# Changing a nanobody against a bacterial enamine/imine deaminase

The target is a bacterial enamine/imine deaminase: MKQLISTPHATDWGDIPHSQGVAVPGLVFVSGQLGVDLETGKPAQGIHAQTEAVLRQIQAILEAAGCGMADVVKTNCYLTDRGRDYAGFNEIYRKFFPDPSAYPARVTVEVSALAPGCCIEIDAIAVRKIKER

The starting nanobody, numbered sequentially along its chain: EVQLVESGGGTVQPGGSLRLSCEVSGTSIFIHSTGWDRQAPGKQRELVATINHTGRTYYADSVKGRFAISRDKDKNTVYLEMNNLKPEDTAVYYCDVFAAIRRTGEIEYSWGQGTQVTVSS

Co-folded model of the target and the binder:
């Protein structure tokens, strides 16, 4: 049995066939989030702002699922220009995962393209307590 | 295919007003974020104003209180009312759409060819 997760605090992609998040017993899967500034509805400017936008949206989806960033066990991180952006991405990433004893498992790779204007995309997997909430 | 055609630019004196129009085809502007950027010679392109699918607006600090963005559903057109224009507002103004395209499911970021606004004494 799966639960679809949705929140107005993350991007609404309309007819694109995806859910912001999907929960099953014990786990929450968060779709790849893009660096869209929710105030303007457009990609934020630069790797720092985009990474912050991505991670805030992941956080919002997890909160709608009844968990938080501390519950994340895996992130997959996709950059369009790893050489240019890896350091700036990490600088912001550390703000959202500040405990070095609890870092999620992670992959970071360079991809040939993301949505136009976007330089970073991150998806996540989090744990959630099995007993009734 | 999304196409955007800007119009309404021109030359005005400081303190003057202009209204820019952007006719959009290939998608509905009421399901996307649309807006205006501008680029002055030798400067980076900057955001001016946006309006999202719910009607919420955003303005750059440099234009707040002077510019207003709006939409017309029947004409599928985005407007930018520009009041109390200053020489610093001189630029090419571009209308844009950032959106998931319903027919294809693809995410697009498209803009037109631009319209020149010149504010000079």
């Amino acid at each position: 049995m799966k639960q679809l997760i949705s929140t107005p605090h993350a991007t609404d992609w309309g007819d694109i066939p995806h859910s912001q998040g999907v929960a099953v017993p014990g786990l929450v899967f968060v779709s790849g989030q893009l660096g869209v500034d929710l105030e303007t509805g457009k990609p934020a400017q630069g790797i720092h702002a985009q990474t912050e936008a991505v991670l805030r949206q992941i956080q919002a989806i997890l909160e709608a699922a009844g968990c938080g960033m501390a519950d994340v066990v895996k992130t997959n991180c996709y950059l369009t220009d790893r050489g240019r952006d890896y350091a700036g991405f990490n600088e912001i990433y550390r703000k959202f995962f500040p405990d070095p004893s609890a870092y999620p498992a992670r992959v970071t790779v360079e991809v040939s393209a993301l949505a136009p204007g976007c330089c970073i995309e991150i998806d996540a997997i989090a744990v959630r307590k099995i007993k009734e909430r | 295919e999304v196409q955007l055609v800007e119009s309404g630019g021109g030359t005005v004196q400081p303190g003057g007003s202009l209204r820019l129009s952007c006719e959009v085809s290939g998608t509905s502007i009421f399901i996307h974020s649309t807006g205006w950027d501008r680029q002055a010679p030798g400067k980076q392109r900057e955001l001016v104003a946006t309006i999202n699918h719910t009607g919420r607006t955003y303005y750059a600090d440099s234009v707040k209180g002077r510019f207003a963005i709006s939409r017309d559903k029947d004409k599928n057109t985005v407007y930018l009312e520009m009041n109390n224009l200053k020489p610093e507002d001189t630029a090419v103004y571009y209308c844009d759409v950032f959106a998931a395209i319903r027919r294809t499911g693809e995410i697009e970021y498209s803009w037109g060819q631009g319209t020149q606004v010149t504010v000079s004494s």

All structures and effects described here come from computational predictions of the binding interface, not from measurements.

## F98L

The first candidate, F98L in CDR3, gives a large predicted loss against the starting design. F98 rests against target residues W13, V36, K42 and P43, whereas the leucine version cannot be placed reliably on the target. Leucine is also hydrophobic, but probably lacks the broad, flat face needed to span this patch.

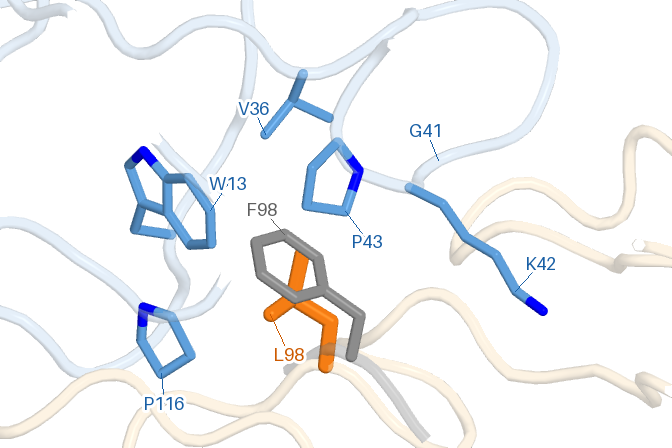
F98L near target W13, V36, K42 and P43, with the old side chain gray, the new one orange and target residues blue. Each close-up shows one of several predicted models, with close polar atoms joined by dashes; some don't hold up in repeat predictions, and the text doesn't count them.

## G105D

G105D, also in CDR3, leaves the prediction essentially unchanged. The glycine only grazes target I16, and aspartate grazes I16 and P17. This position seems peripheral enough to accept a charge without benefiting from it. The starting design remains the current lead.

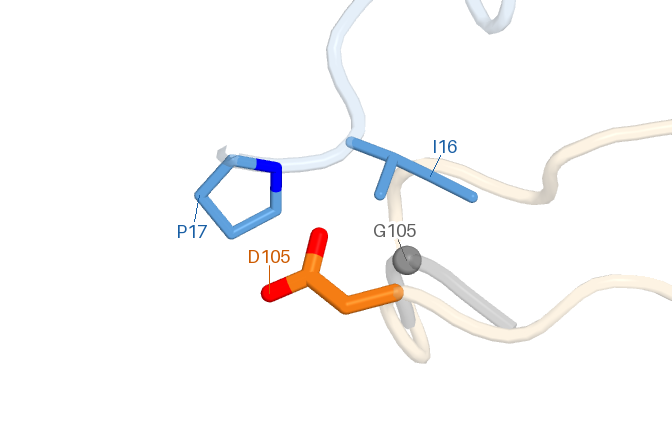
G105D beside target I16 and P17.

## S33E

Changing S33 in CDR1 to glutamate brings a large predicted loss. The serine lies against target G41 and hydrogen-bonds to its backbone, while the candidate has no dependable binding pose. A long, charged side chain may not fit so close to the target's main chain.

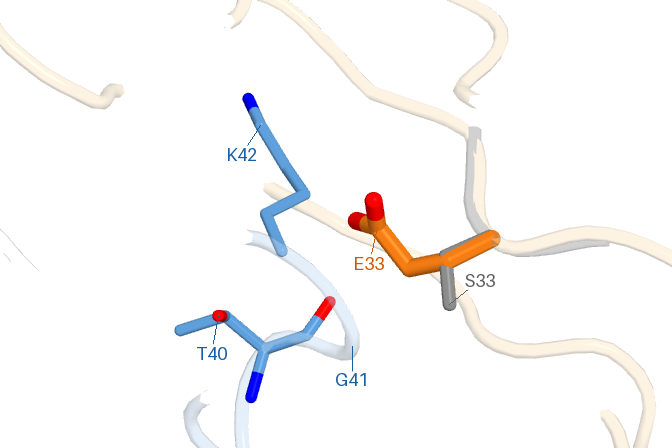
S33E, laid onto the earlier design's pose, near target T40, G41 and K42.

## Y58W

Y58W in CDR2 produces a predicted gain and becomes the current lead. Like the tyrosine, tryptophan lies against target E39 and T40, and its larger ring may cover them better. Other contacts shift too: binder S33 trades its hydrogen bond to target G41 for bonds to the T40 backbone and K42, while binder D37 loses its salt bridge with K42. The gain could therefore reflect both the ring and this resettling.

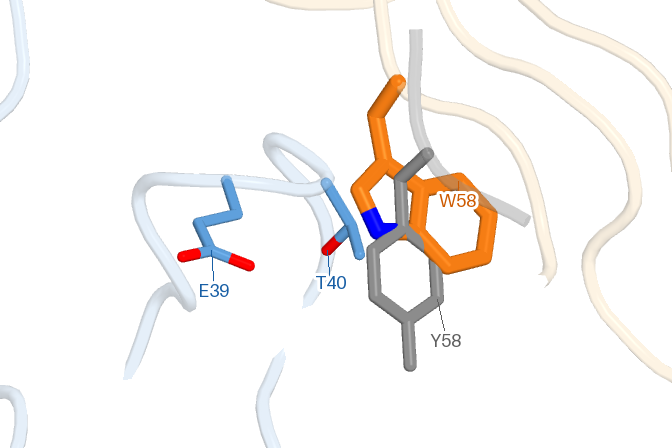
Y58W beside target E39 and T40.

## F98L with W58 in place

On the new lead, F98L again causes a large predicted loss. F98 still contacts target W13, V36, K42 and P43, and leucine again leaves the binding pose uncertain. W58 apparently cannot compensate for the missing ring.

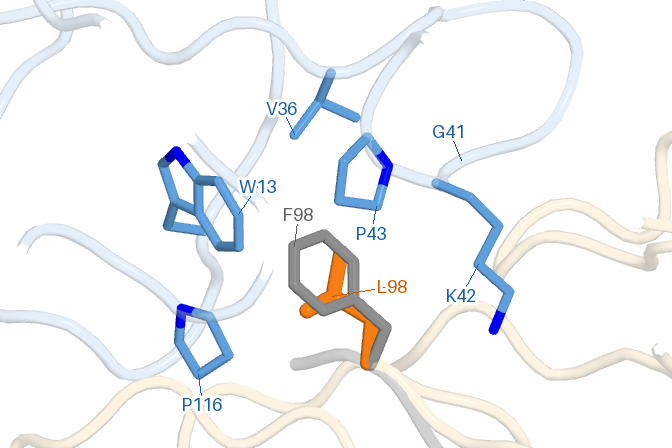
F98L near target W13, V36, K42 and P43.

## S33G

A large predicted loss follows from S33G. In the current lead, the serine nestles against target G41 and K42 and hydrogen-bonds to K42 and the T40 backbone. With glycine, no reliable pose emerges. Smallness alone seems insufficient, since glycine offers no hydroxyl and may also loosen the loop.

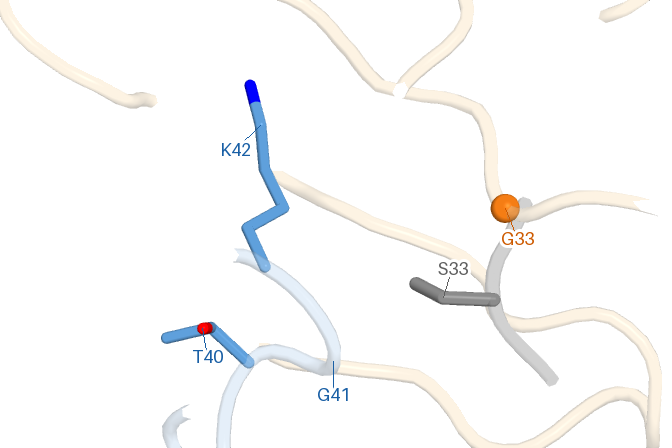
S33G near target T40, G41 and K42.

## H32G

H32G in CDR1 is predicted to be about neutral, so the lead stays. The histidine touches target W13 and G41 and hydrogen-bonds to the G41 backbone, whereas glycine makes no consistent contact. A visible contact is not necessarily one the interface depends on.

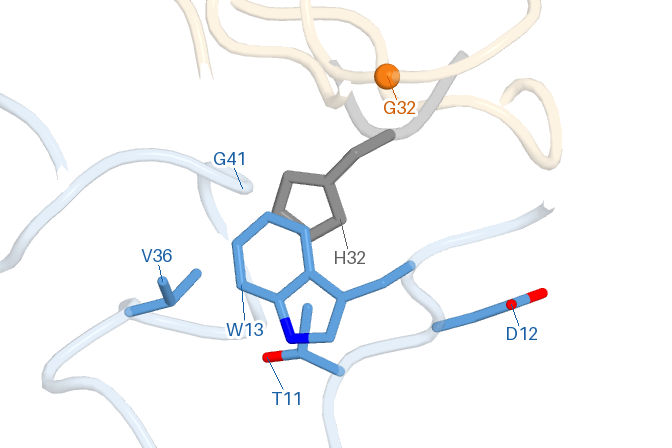
H32G near target D12, W13 and G41.

## Y109F

Removing a hydroxyl from CDR3 with Y109F leads to a large predicted loss. Phenylalanine keeps the tyrosine's contacts with target K42 and P43 but no longer reaches P116. Binder S33 also returns to bonding with target G41 instead of T40 and K42. The hydroxyl may help seat the ring across the two target loops, although it has no modelled hydrogen bond to the target.

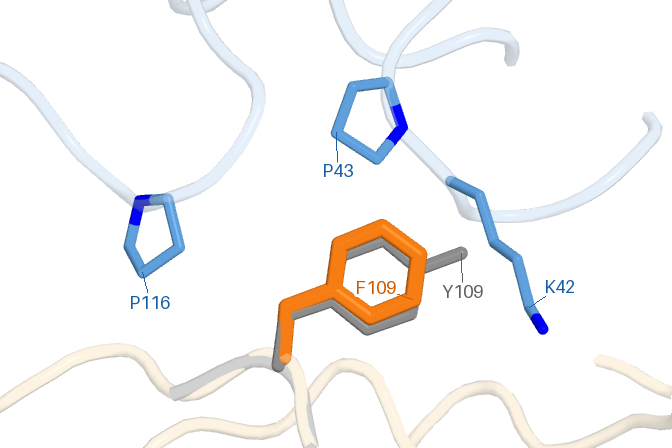
Y109F beside target K42, P43 and P116.

## T50S

The T50S candidate, changed in CDR2, shows a predicted loss. Serine preserves the hydrogen bond to the target's T40 backbone but gives up threonine's close fit against T40 and K42, suggesting that the methyl group fills useful space. Binder S33 again switches its bonding to target G41, and a new salt bridge between binder R56 and target E39 does not make up the difference.

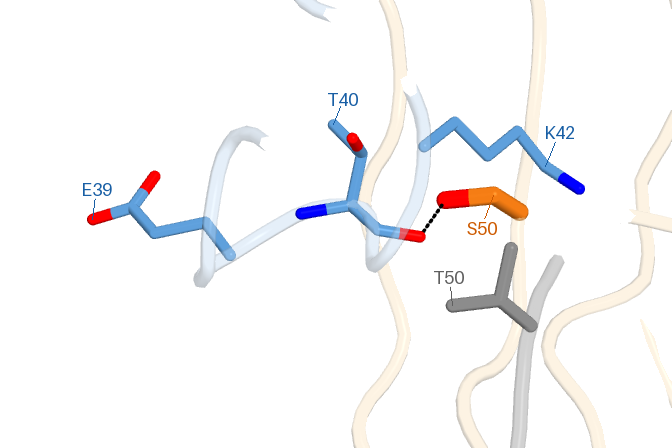
T50S beside target E39, T40 and K42.

## I107S

With I107S in CDR3, the predicted loss is large. Isoleucine sits against target W13, A115 and P116, a largely nonpolar surface, and the serine candidate finds no trustworthy pose. A short polar side chain probably leaves that surface poorly covered.

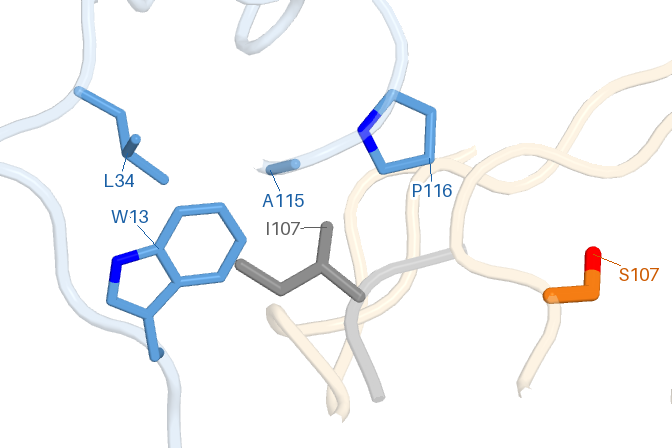
I107S, laid onto the earlier design's pose, near target W13, L34, A115 and P116.

## H32V

H32V results in a predicted loss. Valine drops the histidine's contacts with target W13 and G41, but so did glycine, at no evident cost. Here binder S33 also loses its hydrogen bonds to target T40 and K42. The branched valine may disturb the loop and its neighboring serine in a way glycine does not.

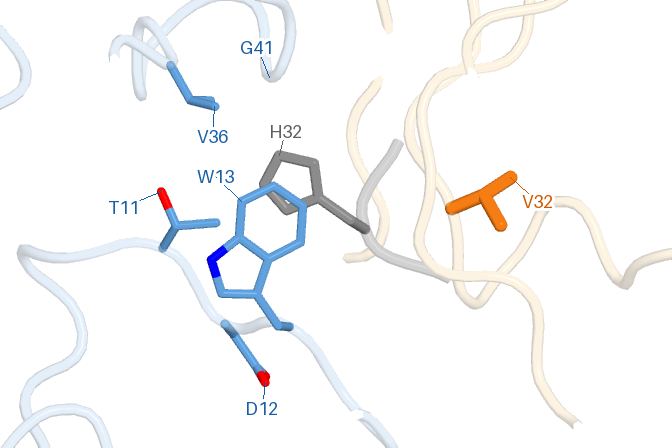
H32V near target D12, W13 and G41.

## F98M

Methionine at position 98, F98M, yields a large predicted loss. The ring's contacts with target W13, V36, K42 and P43 give way to an uncertain pose. Neither a flexible nor a branched aliphatic chain replaces phenylalanine, which points to a need for its aromatic shape.

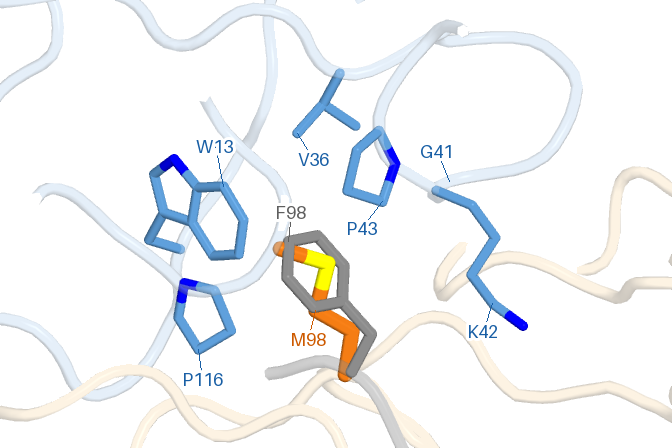
F98M near target W13, V36, K42 and P43.

## S33Y

S33Y comes out as a large predicted loss. The serine's snug, hydrogen-bonded fit along target T40, G41 and K42 gives way to a complex that cannot be modelled with confidence. Tyrosine has a hydroxyl, but carries it at the end of a bulky ring. Together with glutamate and glycine, this suggests the site needs a side chain both small and polar.

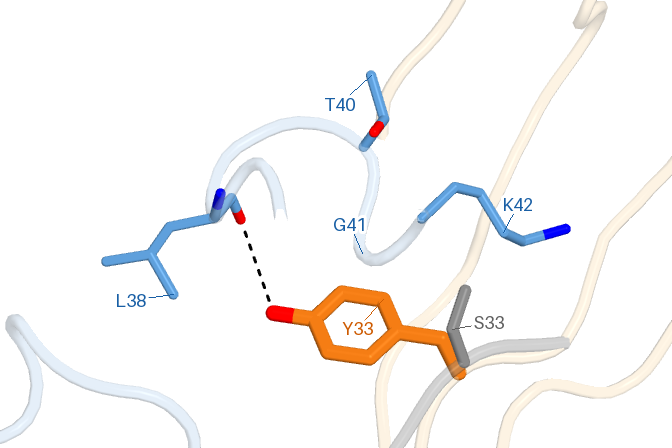
S33Y near target L38, T40, G41 and K42.

## G35H

For G35H in CDR1, the prediction is a large loss. Glycine only brushes target K42, yet histidine leaves the nanobody without a settled pose. The glycine may matter for the room it leaves around that lysine, or for the nanobody's own fold.

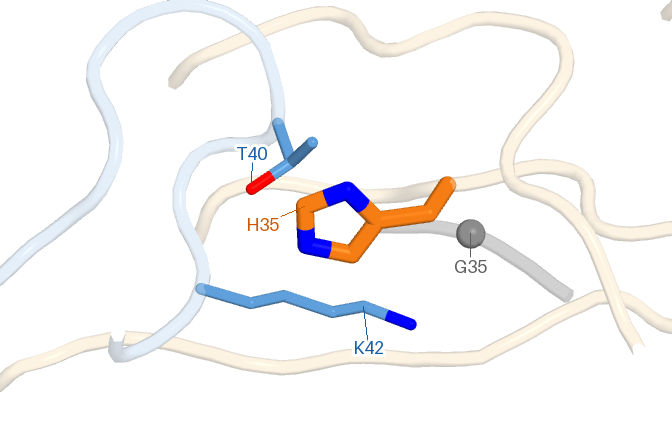
G35H near target T40 and K42.

## A100V

A100V in CDR3 delivers a predicted gain and becomes the current lead, keeping W58. Alanine contacts target W13 and I16, while valine contacts only I16, a suitable partner for its larger hydrophobic side chain. Meanwhile, binder F30 settles against target W13 and G14, and binder H32 gains a hydrogen bond to the target's D12 backbone. Binder S33 loses its bond to target T40, and F98 its contact with K42. The benefit may come partly from CDR1 engaging the loop around W13.

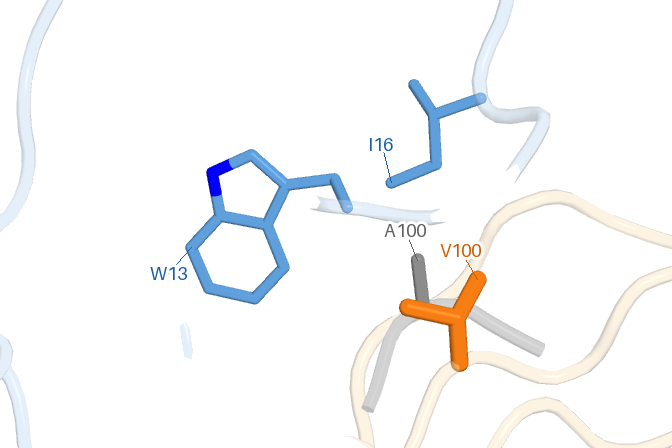
A100V beside target W13 and I16.

## E106S

The CDR3 change E106S incurs a large predicted loss. Neither glutamate nor serine touches the target consistently, although binder H32 loses its hydrogen bond to the target's D12 backbone. The contacts do not explain a loss this large; an effect on loop shape or overall charge is possible.

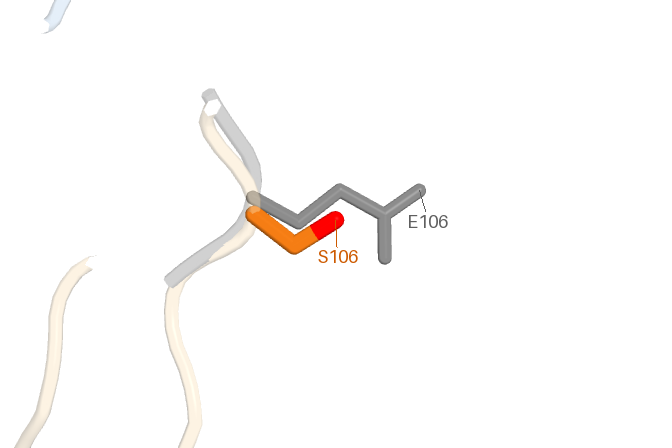
E106S, with no target residue close enough to be drawn.

## F98L with W58 and V100 in place

In this background too, F98L gives a large predicted loss. This time a pose is available to inspect: phenylalanine contacts target W13, V36 and P43, but leucine retains only W13. Binder I107 picks up target I16 without offsetting the loss. This supports the inference that leucine cannot span the patch.

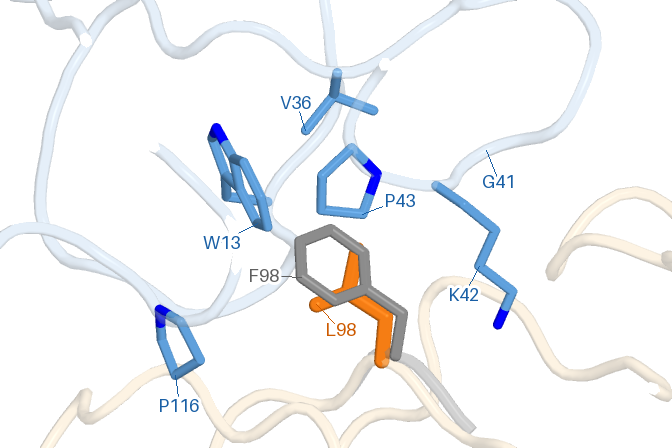
F98L near target W13, V36 and P43.

## What this target wants from a binder

The best design carries Y58W and A100V. It shows a large predicted gain over the start, with a moderately confident modelled interface.

Its sequence is: EVQLVESGGGTVQPGGSLRLSCEVSGTSIFIHSTGWDRQAPGKQRELVATINHTGRTWYADSVKGRFAISRDKDKNTVYLEMNNLKPEDTAVYYCDVFAVIRRTGEIEYSWGQGTQVTVSS

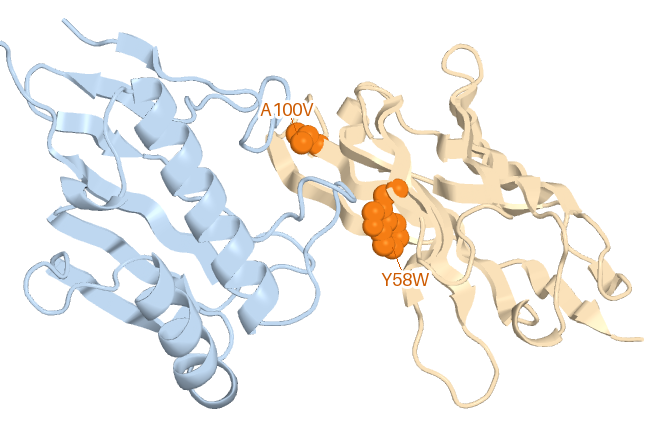
The final complex, with the target pale blue, the binder pale orange and the changed side chains W58 and V100 as orange spheres.

The predictions favor a hydrophobic CDR3 surface fitted across the target's loops. That means phenylalanine at binder position 98 against target W13, V36 and P43, isoleucine at 107 against W13, A115 and P116, and valine at 100 against I16. Tyrosine at 109, hydroxyl included, links target K42 and P43 to P116.

Along the target's E39 to K42 stretch, they favor a small hydrogen-bonding serine at binder position 33, threonine at 50 and a broad tryptophan ring at 58. The final model also has salt bridges from binder D96 to target K42 and from binder R102 to target D15, though no candidate tests them.

The changes to avoid are aliphatic replacements for F98, trimming T50, I107 or Y109, and adding bulk at 33 or 35. Removing the S33 side chain is also disfavored, and E106 is worth keeping despite its lack of steady contact. Position 105 tolerates aspartate and position 32 tolerates glycine but not valine, so contacts alone are an incomplete guide to predicted binding.